Scientist: A leucine sits on a helix of our target, a DUF3168 domain-containing protein, with two arginines and a lysine following close behind. The binder is a nanobody, numbered sequentially along its chain.

The target sequence is: MMFDQALILRLKTLCRNVYLNEAPERYSLPCVIVSRIDVDPTIDLDGWDGTATSIYRIDTYAASAKDARALAVKIMADFKQWRDPSFQALDPAGITDVLDKTTVKKLYSTRMTWQVFGPLI

The starting nanobody is: DVQLVESGGGLVQAGGSLGLSCAASGTISDLNLMGWYRQAPGKQREMVATSNRDGETLYADSAKGRFTISRDNAKNTVYLQMNSLKPEDTAVYYCNYLGWVSPDTLRSYWGQGTQVTVSS

Computed backbone of the complex, before any changes:
Amino acid sequence: MMFDQALILRLKTLCRNVYLNEAPERYSLPCVIVSRIDVDPTIDLDGWDGTATSIYRIDTYAASAKDARALAVKIMADFKQWRDPSFQALDPAGITDVLDKTTVKKLYSTRMTWQVFGPLI
Amino acid sequence: DVQLVESGGGLVQAGGSLGLSCAASGTISDLNLMGWYRQAPGKQREMVATSNRDGETLYADSAKGRFTISRDNAKNTVYLQMNSLKPEDTAVYYCNYLGWVSPDTLRSYWGQGTQVTVSS
């Protein structure tokens, strides 16, 4: 999908380490993990017009909560100005700070949810 | 600040080929995105192709298989090779650079544009 590729390339301008769906076994911090978690095609009485509303999760990870949040804010500031043919609307839908305690080192993340409207195909 | 110098536009027959180049100078960040957009009369500007410094690329569907973006990072220059040109490719082509100009400031820069005209 063109938006997925555009999103990854855009995020790689903001952070060197961008991963799809999950971090690899050997990952580097800070990093960004991107997942598409829902797609809702636009359907009315005339059928499907080729557009959809999609929900993306974009998580920033860092060794401190401050750094994870700072990267998320930079992404939010960039997306506010970002215009691209791969989407008609790009809107934030939620933000939550998270601490991952399941590793030897604590991992701080800022979890963002983004709503994207545009062509699916 | 970043300055962009575009070249390579012109008039070409349908089925022909044309190469565009865009050199960036000034405060060039380690992480950046460069690319080509185009705008035909009465239409909105659209992405044609983009590339980061690692050589990862994105193409519009209209460009796939016909156009190739490449970079020379030593010269901070991006190229667009356009093959099998069609009259609908006629547009002003703009170079774009996206990158950091300070630790906290990400900015987008545009070239002046170069006309590409494809005659039938």

How do they meet?

Colleague: That leucine, target L9, lies against binder L33 and N52, while CDR3 reaches a second helical stretch around target K74 and D78. All structures and outcomes here are computed, so a prediction rather than an assay decides each ranking.

Scientist: Mutations are always in the binder, and the residues they touch are the target's. What does S108D do in CDR3, where the serine has no lasting contact?

Colleague: The mutant ranks lower than the parent sequence, meaning the best design so far, and cannot be reliably placed on the target. The contacts don't explain why.

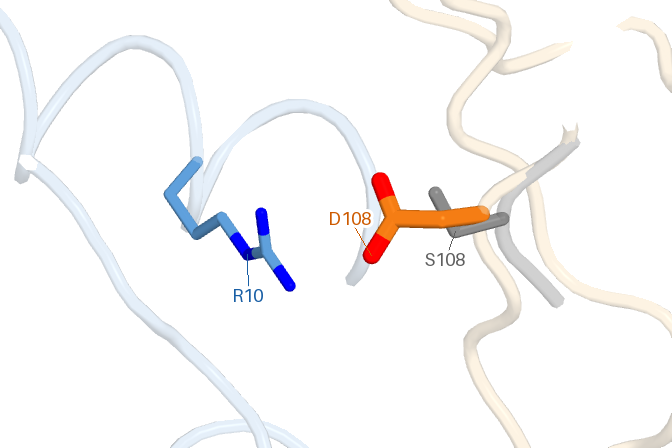
S108D is overlaid on the parent's pose near target R10, with the old side chain gray, the new one orange and the target blue. Only one of the repeated predictions is pictured each time, with dashes for its possible hydrogen bonds; a bond that most other predictions lack is treated as absent in the text.

Scientist: What about D54Q with L98N? D54 in CDR2 has no regular partner, while L98 in CDR3 rests against R10 and T13.

Colleague: This pair ranks lower, with an uncertain placement. Losing the leucine's contacts may matter, but neither mutation is isolated.

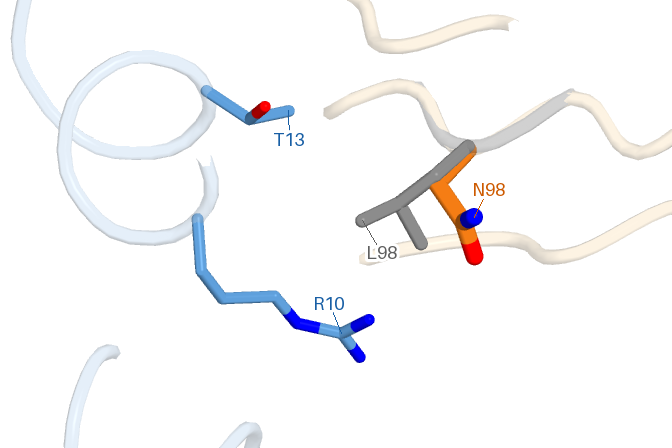
L98N is overlaid on the parent's pose beside target R10 and T13.

Scientist: Suppose that leucine is shortened by L98V, while D30E lengthens the CDR1 aspartate that forms a salt bridge with R16?

Colleague: The result ranks lower and has no dependable pose. Both mutations preserve chemical character, so length or shape may be responsible.

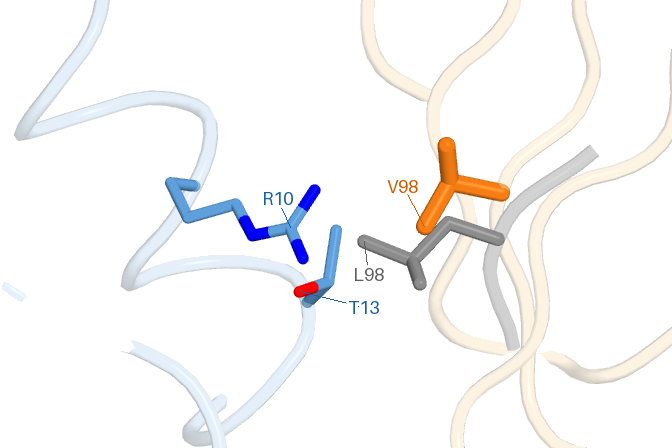
L98V is shown with target R10 and T13.

Scientist: And L31H with P103Y? L31 in CDR1 nestles against T13, C15 and R16, and the backbone of P103 in CDR3 hydrogen-bonds to K74.

Colleague: It ranks lower, without a settled position. Polar histidine may suit the leucine's niche poorly, or removing proline may loosen CDR3.

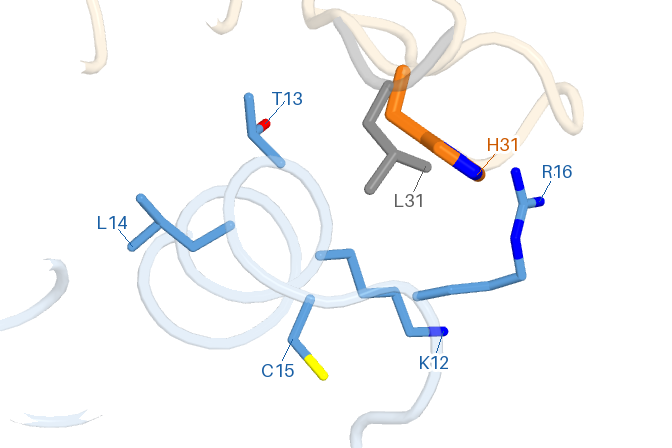
L31H is overlaid on the parent's pose near target T13, C15 and R16.

Scientist: In CDR2, N52 touches L9, and L58 touches Q5 and A6. How do N52F and L58A fare?

Colleague: They rank lower, so the starting design remains the parent sequence. No clear pose emerges. Phenylalanine could crowd L9, or alanine could leave a gap over the helix.

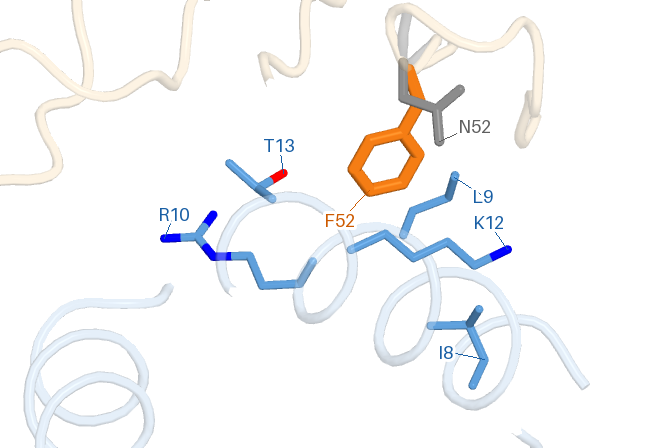
N52F is overlaid on the parent's pose near target L9, K12 and T13.

Scientist: Consider E56D with L106K. E56 in CDR2 forms a salt bridge with K12, and L106 in CDR3 lies against L14 and D78.

Colleague: This mutant ranks far higher and becomes the parent sequence. D56 keeps the K12 bridge, while K106 pairs with D78 and hydrogen-bonds to T13, despite sitting near positive R10. Elsewhere, D54 gains a bridge to R16 and L58 reaches L9, but L98 leaves R10 and T13, and binder D104 loses its bridge to K74. Better charge pairing plausibly helps, though neither mutation can take sole credit.

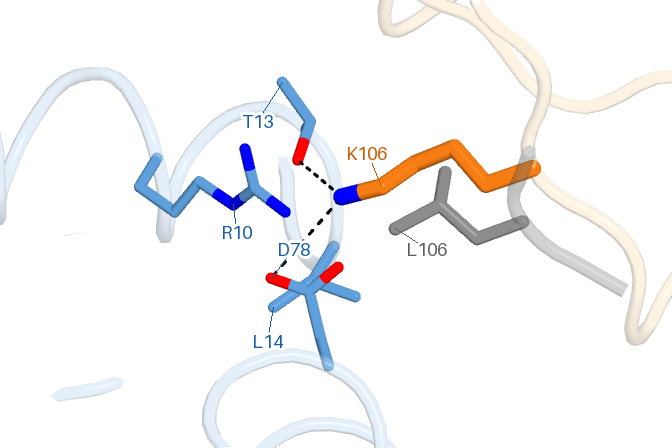
L106K is shown with target R10, T13, L14 and D78.

Scientist: What of L58W, W100E and K106Y together? L58 now covers M2, Q5, A6 and L9, and K106 has its D78 bridge. W100 in CDR3 touches L14 and K74 and hydrogen-bonds to the backbone of T13.

Colleague: That combination ranks far lower, and its placement is unreliable. Losing an aromatic surface and a salt bridge while adding bulk at 58 offers several possible causes.

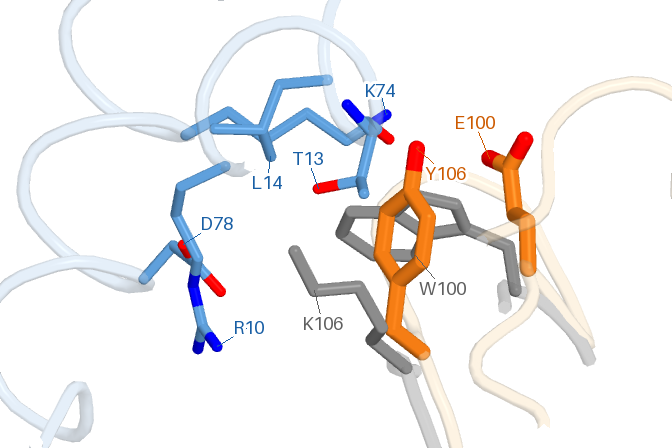
K106Y and W100E are overlaid on the parent's pose near target T13, L14, K74 and D78.

Scientist: How about L33F with L58A? L33 in CDR1 touches L9 and T13, and L58 lies along the same helix.

Colleague: It ranks far lower, with no trustworthy pose. Both mutants containing L58A fall, which hints that the leucine's bulk is useful, though each also adds a phenylalanine near L9.

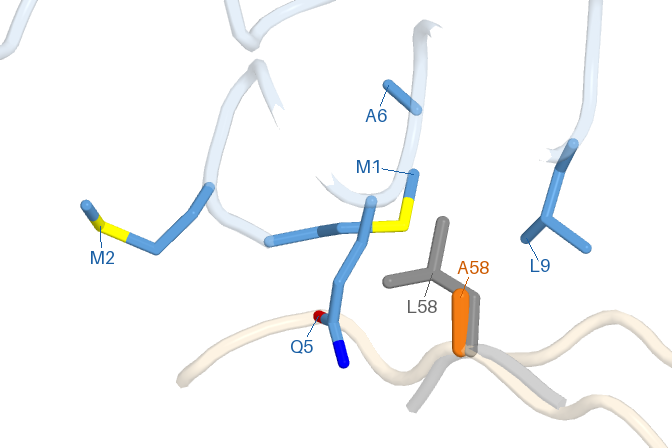
L58A is shown with target M2, Q5, A6 and L9.

Scientist: What does S108D do in this parent sequence, where the serine still lacks a stable contact?

Colleague: Here it ranks higher and is carried forward. D108 has no consistent partner either. L98 regains R10 and T13, while L33 loses T13, N52 loses L9, and W100 loses its hydrogen bond. Distant attraction to the basic helix is conceivable, but the contacts don't explain the reversal. The same mutation can evidently go either way, depending on the surrounding sequence.

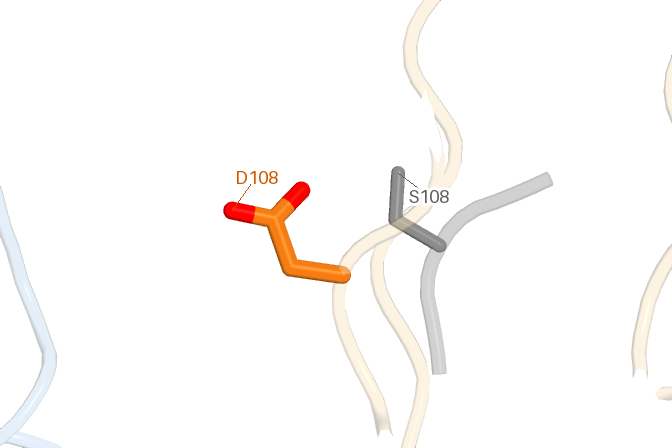
S108D is shown with no target residue close enough to draw.

Scientist: And D54Q with L98N, now that D54 pairs with R16 and L98 is back against R10 and T13?

Colleague: The pair ranks far lower and cannot be placed with confidence. Neutral glutamine cannot keep the salt bridge, which may add to any cost of asparagine at 98.

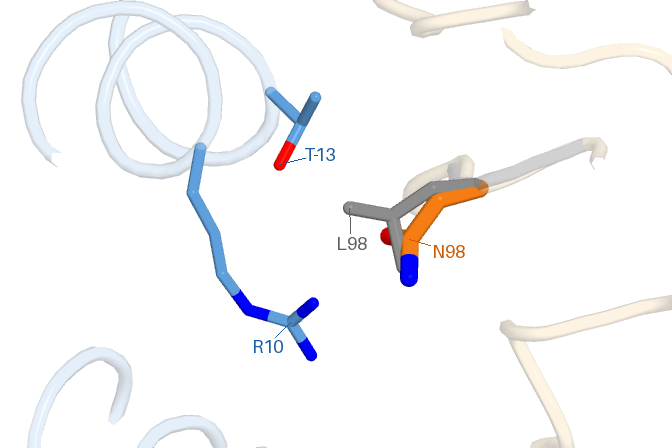
L98N is overlaid on the parent's pose next to target R10 and T13.

Scientist: L31F and L98F enlarge two leucines, the first against T13, C15 and R16, the second against R10 and T13. What happens?

Colleague: The ranking is far lower and the pose doubtful. Rigid rings may not fit on one or both sides of T13.

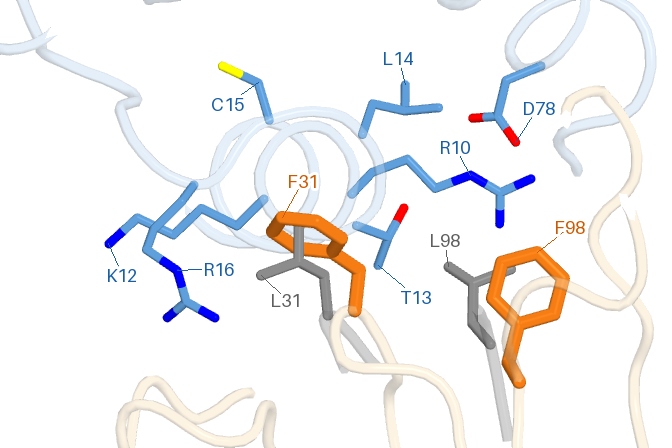
L31F and L98F are shown with target R10, T13, C15 and R16.

Scientist: Take N32W with D54W. N32 in CDR1 only grazes T13, and D54 has its R16 bridge.

Colleague: This one ranks far lower, with no well-defined arrangement. The lost charge or the bulk of two tryptophans could account for it.

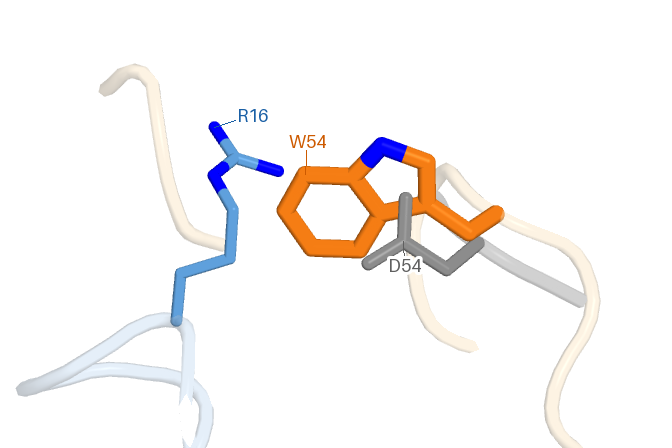
D54W is overlaid on the parent's pose beside target R16.

Scientist: What about T57R, L98S and R107H? T57 in CDR2 brushes L9, and L98 touches R10 and T13. R107 in CDR3 bridges to D78, hydrogen-bonds to T13 and touches L14, close to positive R10.

Colleague: The mutant ranks higher, and all three mutations join the parent sequence. R57 has no lasting contact, S98 hydrogen-bonds to R10, and H107 lies against D78 and Q81, hydrogen-bonding to both. D108 now forms a salt bridge with R10, and framework Y37 hydrogen-bonds to D84 and touches P85. Removing a like charge and offering polar partners probably suits R10, though the three contributions cannot be separated.

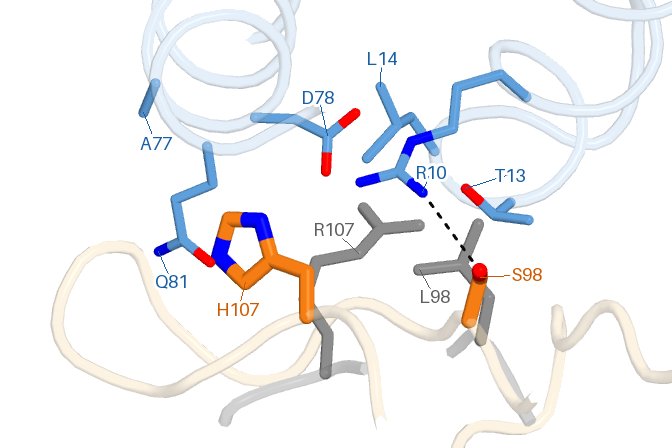
R107H and L98S are shown with target R10, T13, D78 and Q81.

Scientist: D56 touches L9 and pairs with K12. How does D56V do alone?

Colleague: Far lower is where it ranks, with no reliable placement. Valine offers L9 a nonpolar surface but gives K12 no counter-charge, suggesting that the acid matters.

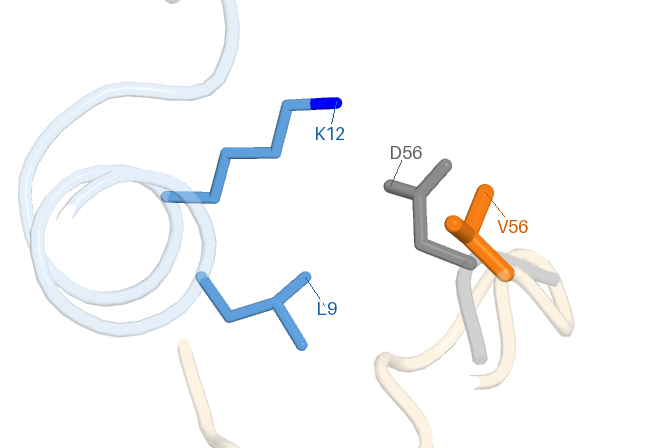
D56V is overlaid on the parent's pose near target L9 and K12.

Scientist: And T50P, Y59F and D108K? In CDR2, T50 skims L9 and Y59 skims M2, while D108 pairs with R10.

Colleague: Together they rank far lower, leaving the pose unresolved. Lysine may repel R10, and proline may distort the strand leading into CDR2.

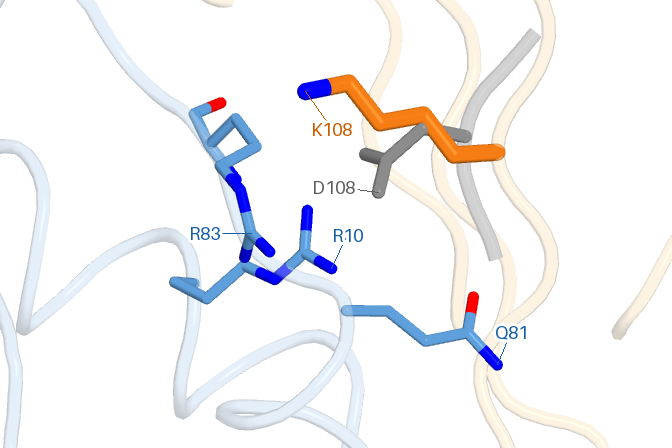
D108K is overlaid on the parent's pose near target R10, Q81 and R83.

Scientist: What if D56G replaces the partner of K12, and Y59V the tyrosine just reaching M2?

Colleague: That ranks far lower. The nanobody shifts, G56 only brushes L9, V59 has no stable contact, and L58 loses L9. As with valine at 56, the missing salt bridge is a likely cause.

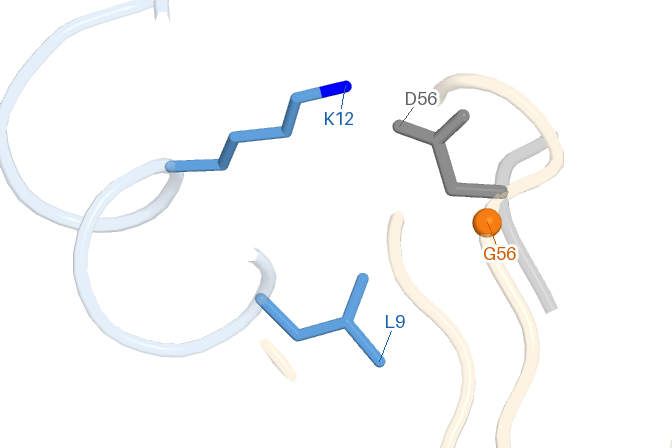
D56G is shown with target L9 and K12.

Scientist: How about D54P with T105V? D54 pairs with R16, and the backbone of T105 in CDR3 hydrogen-bonds to Q81.

Colleague: The mutant ranks far lower, and its position is uncertain. Valine could in principle keep a backbone bond, so I suspect proline, which removes the charge and constrains the loop.

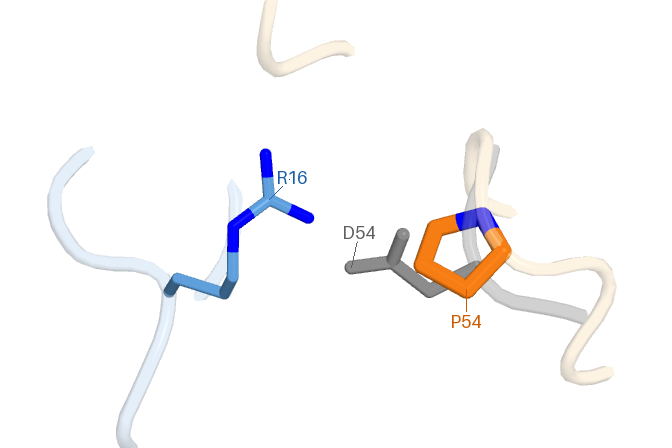
D54P is overlaid on the parent's pose beside target R16.

Scientist: Which design is best overall?

Colleague: The one carrying E56D, T57R, L98S, L106K, R107H and S108D. It ranks far higher than the start, and its interface is confidently predicted.

Its sequence is: DVQLVESGGGLVQAGGSLGLSCAASGTISDLNLMGWYRQAPGKQREMVATSNRDGDRLYADSAKGRFTISRDNAKNTVYLQMNSLKPEDTAVYYCNYSGWVSPDTKHDYWGQGTQVTVSS

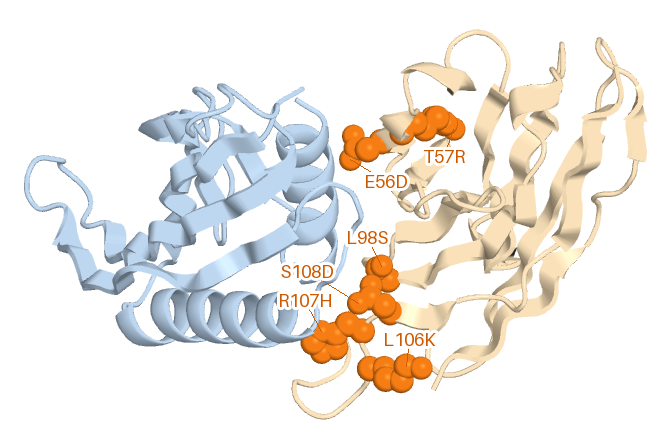
The whole complex is shown with the target pale blue, the binder pale orange and side chains that differ from the start as orange spheres.

Scientist: So what does this target want from a binder?

Colleague: The predictions favor acids facing its basic residues: binder D56 for K12, D54 for R16 and D108 for R10, with D56 the most directly supported pairing. Among these charges they favor medium-sized nonpolar side chains, with L31 against T13, C15 and R16, L33 against L9, and L58 along M2, Q5 and L9.

In CDR3, the favored design has aromatic W100 across L14, K74, A77 and D78, small polar S98 at R10, and H107 hydrogen-bonding to D78 and Q81. Framework Y37 and M47 extend the contact to target P85 and M2. R57 and K106 arrive in higher-ranking mutants but are not among the final contacts.

The predictions argue against removing the acid at 56. Less certainly, since these mutations come in combinations, they disfavor losing the acid at 54, reversing the charge at 108, replacing W100 with an acid, trimming L58 to alanine, or putting aromatic rings in place of the interface leucines.